# Reading side-chain swaps in an antibody against a Mesorhizobium plasmid stabilization protein

The surface covered by this antibody Fv, on a plasmid stabilization protein from an unclassified Mesorhizobium, consisted mostly of strands and their neighboring loops. It combined acidic and basic side chains with a patch of hydrophobic ones.

Target sequence: MKTIILSVSAARDLDNLPADIREQVSEGLIAYAVTGSGDVKRLSGRDGYRLRIGRYRVIFDEDRATILAIYIGKRETTTYSRP

Starting design: VH: EVQLVQSGAEVKKPGSSVKVSCKASGGDFSFYRISWVRQAPGQGLEWMGGILLILDTANYAQKFQGRVTITADESTSTAYMELSSLRSEDTAVYYCARGDGAILKGIVSWGQGTLVTVSS VL: NFMLTQPHSVSESPGKTVTISCTRSSGSIGDGYVYWYQQRPGSAPTTVIYRDDNRPSGVPDRFSGSIDSSSNSASLTISGLKTEDEADYYCQSSDNSLRIMVFGGGTKLTVL

Predicted complex (target, then binder):
Amino acid sequence: MKTIILSVSAARDLDNLPADIREQVSEGLIAYAVTGSGDVKRLSGRDGYRLRIGRYRVIFDEDRATILAIYIGKRETTTYSRP
Amino acid sequence: EVQLVQSGAEVKKPGSSVKVSCKASGGDFSFYRISWVRQAPGQGLEWMGGILLILDTANYAQKFQGRVTITADESTSTAYMELSSLRSEDTAVYYCARGDGAILKGIVSWGQGTLVTVSS
Amino acid sequence: NFMLTQPHSVSESPGKTVTISCTRSSGSIGDGYVYWYQQRPGSAPTTVIYRDDNRPSGVPDRFSGSIDSSSNSASLTISGLKTEDEADYYCQSSDNSLRIMVFGGGTKLTVL
């Protein structure tokens, strides 16, 4: 079971989501932290991973005890407008 | 391939300061943690601190707290380490190091090192 | 707040296998990933094992890393020793809650 830490950017992203989407993303991130299950891929051409939750991605890094959520957004928008 | 190129060797007097630069090429500079690690002659590796650019936060080993400042300039992909109030025991090779992602884990790329000699 | 303890030196003959230990003094070795660095005289370190047991591109498969929870330690194993493997080896782990990186004291490997 891993601890979830949100960056300032990720916390802001999460707060800006519609309430039902915010709940869905939060539940998906918690499920990954608890079980290690989720639609995870290593980012292409950079360090880090993305966890897909519906149309959204959580961009994150992790170690054995911690998940650092870096930012959250829609797949098409997030990939090209952020690192 | 990510490369880290550091500024050249320095000779300093006790009580002065030194600022070493580390220019990263390749990869996404903002997304990696940059750490500074030093090695005194004949000694092991000693972590000094690091910076995570995407969060603009720096953290330091307790031994160096108050004497070391680590900064970065995203526009030039350059990190800096400044060590003040230099003493002879600060004579060492100073390495910048690219971390394994954003979380403080380990190192995947090393700079060539910068020798700083502190002598009167 | 933890230390990583390595033997000061190890030696072994070409073609043989050596294991370098790295023991964590407090907390669990499994609480963070372990990295291994090789440093030849006069050179910068290079990473030979990341995240416990992964090899970077270009590192021979005769280098391997492992974790032993029962002894609270990590190990670097080098099989088929070659003279170019003669170097200093450092283990390293981090504590994210304290935001610190800790190095072992280093092990000088001599290939006789």

All structures and outcomes here were computed rather than measured, so every effect on binding is a prediction. HC and LC mark the antibody's heavy and light chains, each numbered sequentially. Every step was compared with the running best, which at first was the starting design.

## Step 1: HC K105→F + LC R51→N

Had HC K105→F + LC R51→N gone ahead, the running best was predicted to remain by far the better binder. HC K105, in CDR-H3, had formed a salt bridge with target D61, hydrogen-bonded to the backbone of target E62 and rested against target D63. LC R51, in CDR-L2, had hydrogen-bonded to target Y49.

The variant could not be placed reliably on the target. Phenylalanine offers an acidic surface neither a charge nor a hydrogen-bond donor, a plausible cause, although the swaps were not separated.

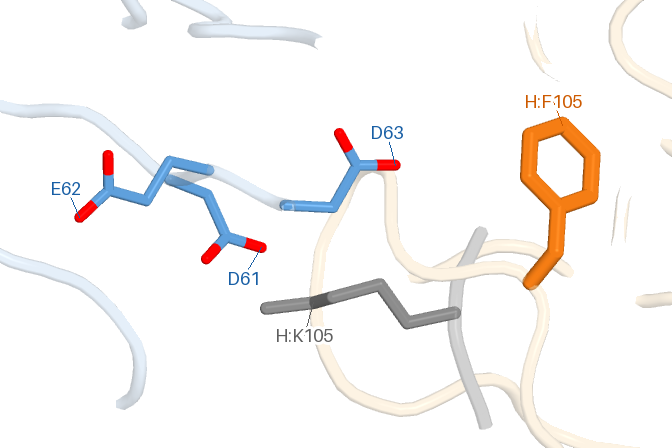
HC K105→F beside target D61, E62 and D63, with the old side chain gray, the new one orange and the target residues blue. Only one of the repeated predictions is pictured each time, with dashes for its possible hydrogen bonds; only those that persist from model to model count as bonds in the text.

## Step 2: HC D28→T

The HC D28→T variant showed essentially unchanged predicted binding and was set aside. The CDR-H1 aspartate had formed a salt bridge with target R46, whereas threonine only grazed target G45 and R46. Contacts of HC Y32 with target D47 and LC R51 with target Y49 also disappeared. The salt bridge apparently contributed little.

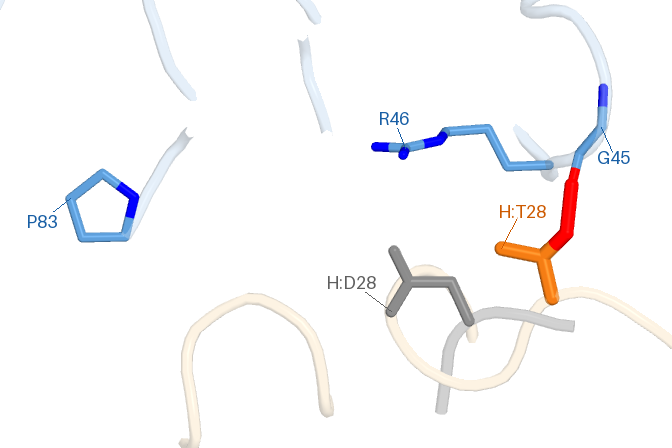
HC D28→T with target G45, R46 and P83.

## Step 3: HC F31→Y + LC N96→S

With HC F31→Y + LC N96→S, the antibody was expected to bind more avidly, and the variant became the running best. In CDR-H1, phenylalanine had leaned on target D47, while tyrosine lay against target R46. HC Y32 also lost its contact with target D47. In CDR-L3, serine kept asparagine's hydrogen bond to target D63 and added one to target T66. Both new hydroxyls seemed suited to these polar surroundings, but neither swap could be credited alone.

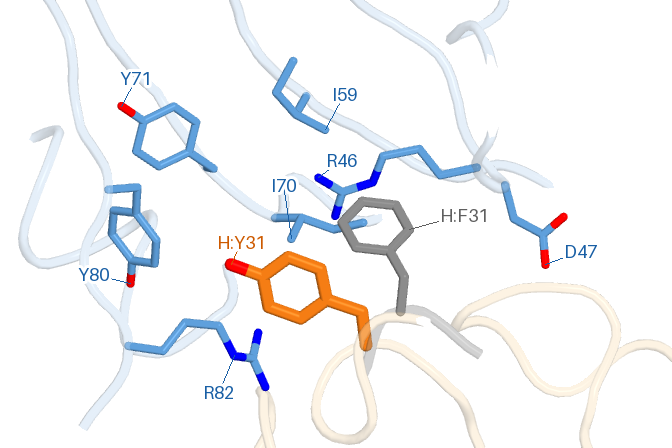
HC F31→Y among target residues including R46, D47 and I70.

## Step 4: HC F29→M + HC I103→L

With HC F29→M + HC I103→L applied, computed binding was enhanced, and both swaps were carried forward. Neither residue at HC 29, in CDR-H1, touched the target consistently. At HC 103, in CDR-H3, leucine retained isoleucine's backbone hydrogen bond to target D61 and its fit against target D61, E62, D63, T66 and L68. These unchanged contacts did not explain the gain or show which swap supplied it.

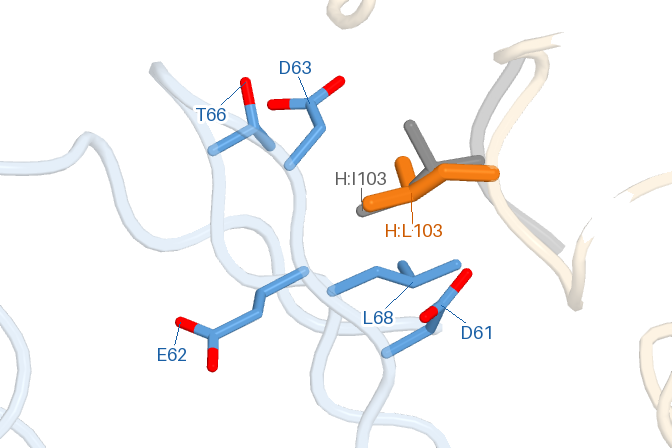
HC I103→L with target D61, E62, D63, T66 and L68.

## Step 5: HC I54→L

If HC I54→L went ahead, the running best would be roughly matched in predicted binding, so the swap was not kept. Both isomers at this CDR-H2 position sat against target I70, suggesting that either could supply the hydrophobic contact.

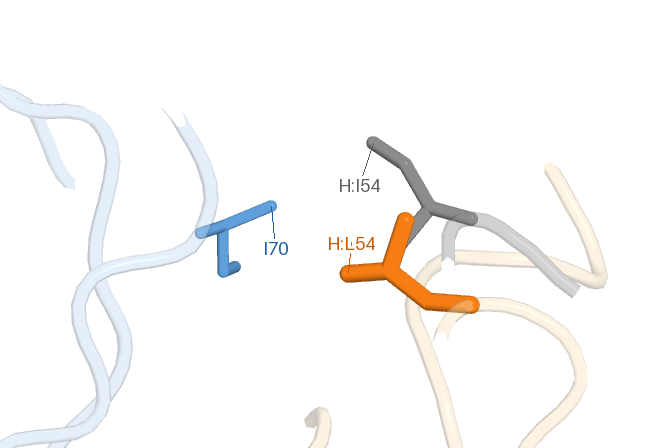
HC I54→L beside target I70.

## Step 6: HC I54→L + HC K105→R

The HC I54→L + HC K105→R variant showed far poorer modelled binding and was dropped. Leucine now touched target S7 and L68 as well as I70. Arginine preserved the salt bridge with target D61 and the bond to the target E62 backbone, but no longer lay against target D63. Hydrogen bonds from the HC L103 backbone to target D61 and from LC S96 to target T66 were lost, and HC L55 shifted from target S7 to I5.

Because HC I54→L alone had been neutral, suspicion fell on arginine, by itself or in this pairing. Its broader tip may have disturbed neighboring contacts despite conserving the charge.

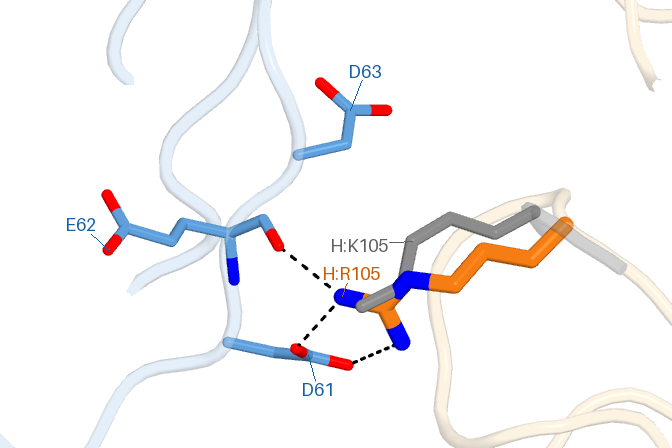
HC K105→R with target D61, E62 and D63.

## Step 7: HC Y31→L

With HC Y31→L, the antibody was predicted to bind much as before, and tyrosine stayed. In the running best, tyrosine both touched and hydrogen-bonded to target R46. Leucine gave up that bond but contacted target R46 and I70, so added hydrophobic contact may have offset the polar loss.

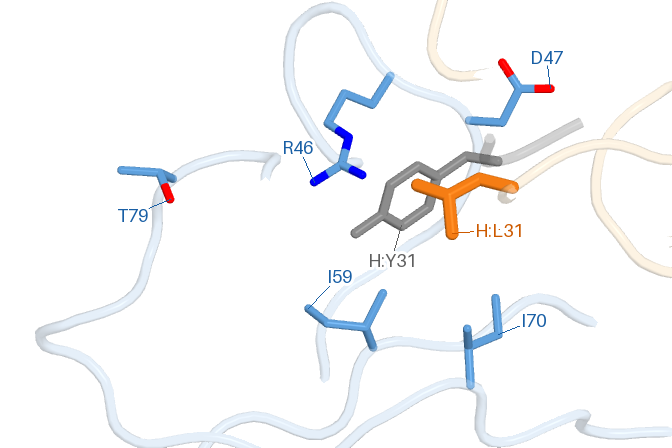
HC Y31→L among target residues including R46, D47 and I70.

## Step 8: HC A102→N + LC S96→G

With HC A102→N + LC S96→G applied, predicted binding was sharply reduced, and neither swap was kept. HC A102, in CDR-H3, had nestled against target D61 and bonded to it through its own backbone. LC S96 had hydrogen-bonded to target D63 and T66. No dependable bound structure emerged. Asparagine may have crowded a tight spot, while glycine removed a hydroxyl and may have loosened its loop.

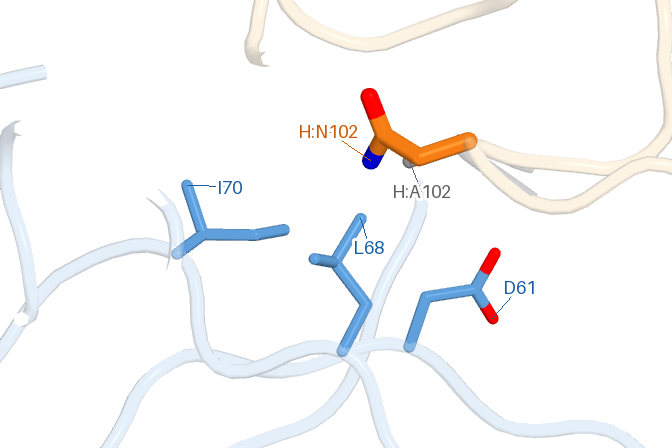
HC A102→N with target D61, L68 and I70.

## Step 9: HC R33→P

If HC R33→P went ahead, the running best was predicted to be outperformed, so the swap was adopted. Neither residue at this CDR-H1 position made lasting contact with the target. Elsewhere, HC Y32 gained a hydrogen bond to target D47, and the backbones of HC I54 and target V8 became hydrogen-bonded. HC L55 left target S7, and HC R98 lost a salt bridge with target D47. Proline restricts backbone motion, so it may have helped indirectly by reshaping how the loops met the target.

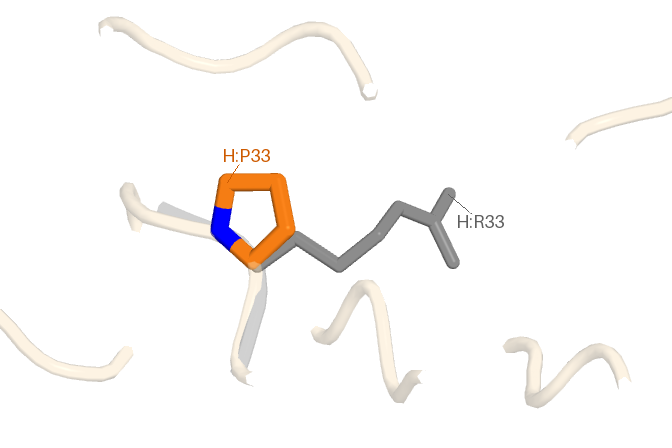
HC R33→P, with the old binder laid onto the new pose and no target residue near enough to draw.

## Step 10: LC M101→L

The LC M101→L variant showed about the same computed binding and was not retained. Neither side chain at this CDR-L3 position steadily engaged the target, consistent with a neutral exchange of similarly sized hydrophobic residues.

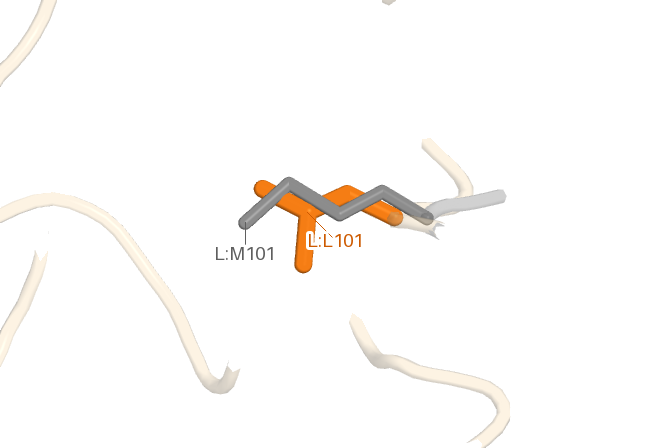
LC M101→L, with no target residue close enough to show.

## Step 11: HC L103→F + LC S96→Y

With HC L103→F + LC S96→Y, the antibody was expected to bind far less avidly, and the running best stood. Leucine had fitted against target E62, D63, T66 and L68, with its backbone bonded to target D61. Serine had hydrogen-bonded to target D63 and T66. The variant's placement was uncertain. Aromatic rings may have overfilled this shared region, though either swap could have been responsible.

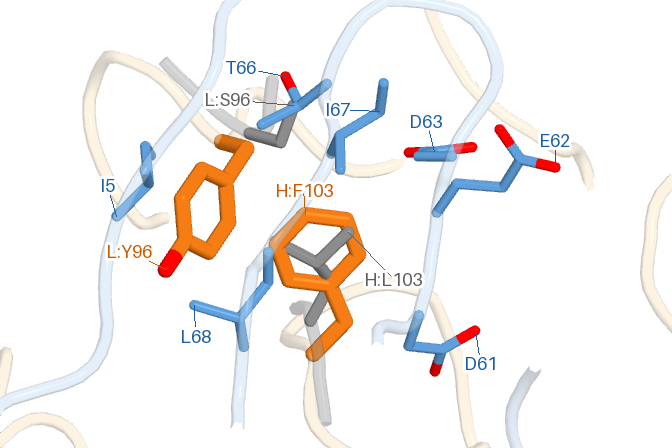
HC L103→F + LC S96→Y among target residues including D61, D63, T66 and L68.

## Step 12: LC Y33→Q

With LC Y33→Q applied, modelled binding was reduced, so tyrosine remained. Its ring, in CDR-L1, had lain against target D63 and R64, whereas glutamine reached only R64. A broad, flat side chain probably covered this target loop better than a slender, flexible one.

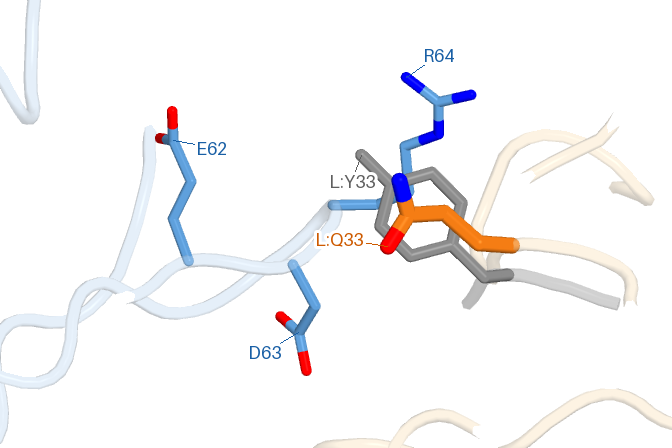
LC Y33→Q with target E62, D63 and R64.

## Step 13: HC I54→F + HC K105→Y

Had HC I54→F + HC K105→Y gone ahead, the running best would have kept a wide lead in predicted binding, so both were discarded. Isoleucine had touched target S7 and I70 and shared a backbone hydrogen bond with target V8. Lysine had engaged target D61, E62 and D63. As in step 1, a variant with an aromatic residue at HC 105 gave no trustworthy complex. The lost charge was a likely factor, but extra bulk at HC 54 could also have mattered.

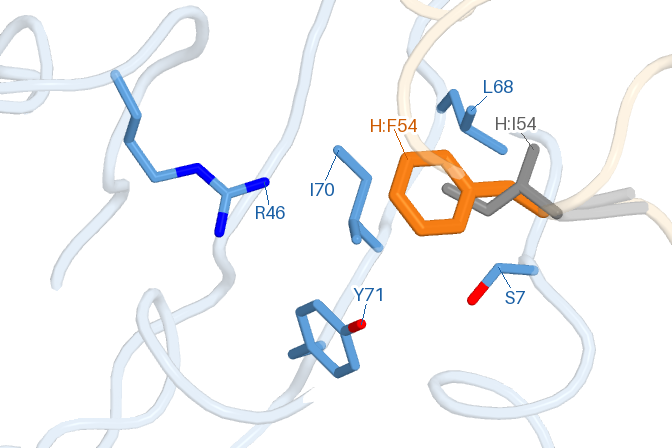
HC I54→F among target residues including S7, L68 and I70.

## Step 14: HC Y32→H

The HC Y32→H variant showed little change in predicted binding and was not carried forward. In CDR-H1, histidine reproduced both tyrosine's hydrogen bond and its close contact with target D47, suggesting that either polar ring served. HC A102 also settled against target D61, and LC R51 no longer sat near the like-charged target R42, without evident net benefit.

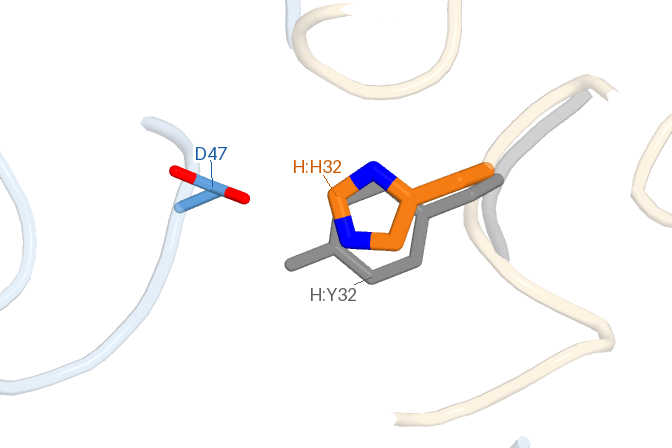
HC Y32→H beside target D47.

## Step 15: HC L103→R

With HC L103→R, the antibody was predicted to bind much less avidly, and leucine stayed. Leucine's fit against target E62, D63, T66 and L68 gave way to an arrangement too uncertain to interpret. Nearby acidic residues might seem to invite arginine, but this lone swap suggested that the site preferred a compact hydrophobic side chain.

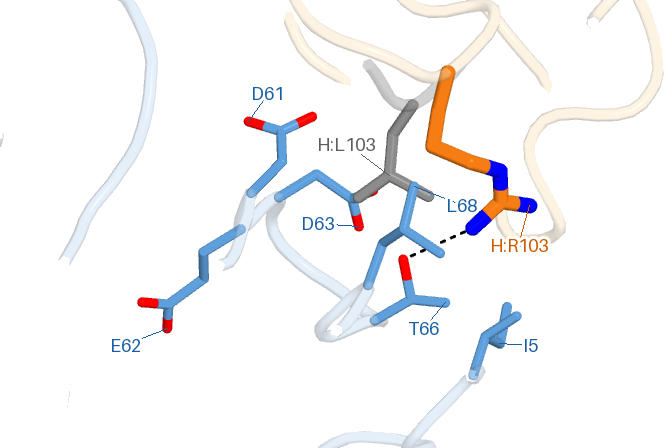
HC L103→R with target I5, D61, E62, D63, T66 and L68.

## Step 16: HC I54→L

With HC I54→L applied, predicted binding was enhanced, and the swap was kept. Leucine maintained the backbone bond with target V8 and the contact with target I70, while releasing target S7. HC A102 gained contact with target D61, and LC R51 was no longer close to target R42. Both shifts had also accompanied the neutral step 14, so the contacts did not fully explain the gain.

The same swap had been neutral in step 5. Only HC R33→P had been added since, suggesting that leucine's value depended on that change.

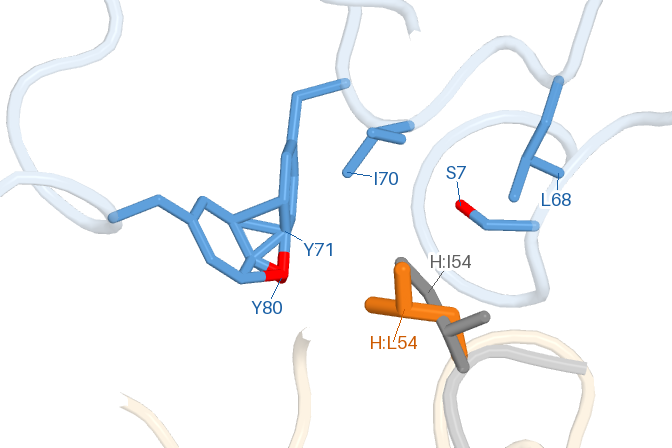
HC I54→L with target S7, L68, I70, Y71 and Y80.

## The overall best design

The step 16 variant ranked highest, with far better predicted binding than the start. It carried HC F29→M + HC F31→Y + HC R33→P + HC I54→L + HC I103→L + LC N96→S, and its interface was modelled with confidence.

Final design: VH: EVQLVQSGAEVKKPGSSVKVSCKASGGDMSYYPISWVRQAPGQGLEWMGGILLLLDTANYAQKFQGRVTITADESTSTAYMELSSLRSEDTAVYYCARGDGALLKGIVSWGQGTLVTVSS VL: NFMLTQPHSVSESPGKTVTISCTRSSGSIGDGYVYWYQQRPGSAPTTVIYRDDNRPSGVPDRFSGSIDSSSNSASLTISGLKTEDEADYYCQSSDSSLRIMVFGGGTKLTVL

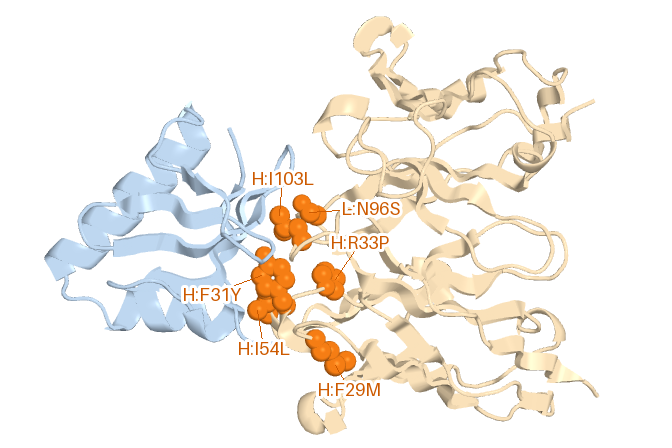
The whole final complex, with the target pale blue, the binder pale orange and side chains that differ from the start as orange spheres.

## What this target wants from a binder

The predictions favored a close fit between CDR-H3 and the target stretch from D61 to L68: a small alanine at HC 102, an aliphatic leucine at HC 103 and lysine at HC 105. Alongside these, they favored an aromatic ring at LC 33 and a small hydrogen-bonding residue at LC 96. LC D52, never varied, supplied a salt bridge with target R64.

In the other heavy-chain loops, they favored proline at HC 33 together with leucine at HC 54 against target I70. There was more latitude at HC 28, 31 and 32, where threonine, leucine and histidine, respectively, were tolerated.

The predictions disfavored arginine at HC 103 and glutamine at LC 33. They also argued against replacing HC K105, even with arginine, against enlarging HC A102, against glycine at LC 96, and against aromatic rings at HC 54, HC 103 or LC 96, although those warnings all came from paired swaps.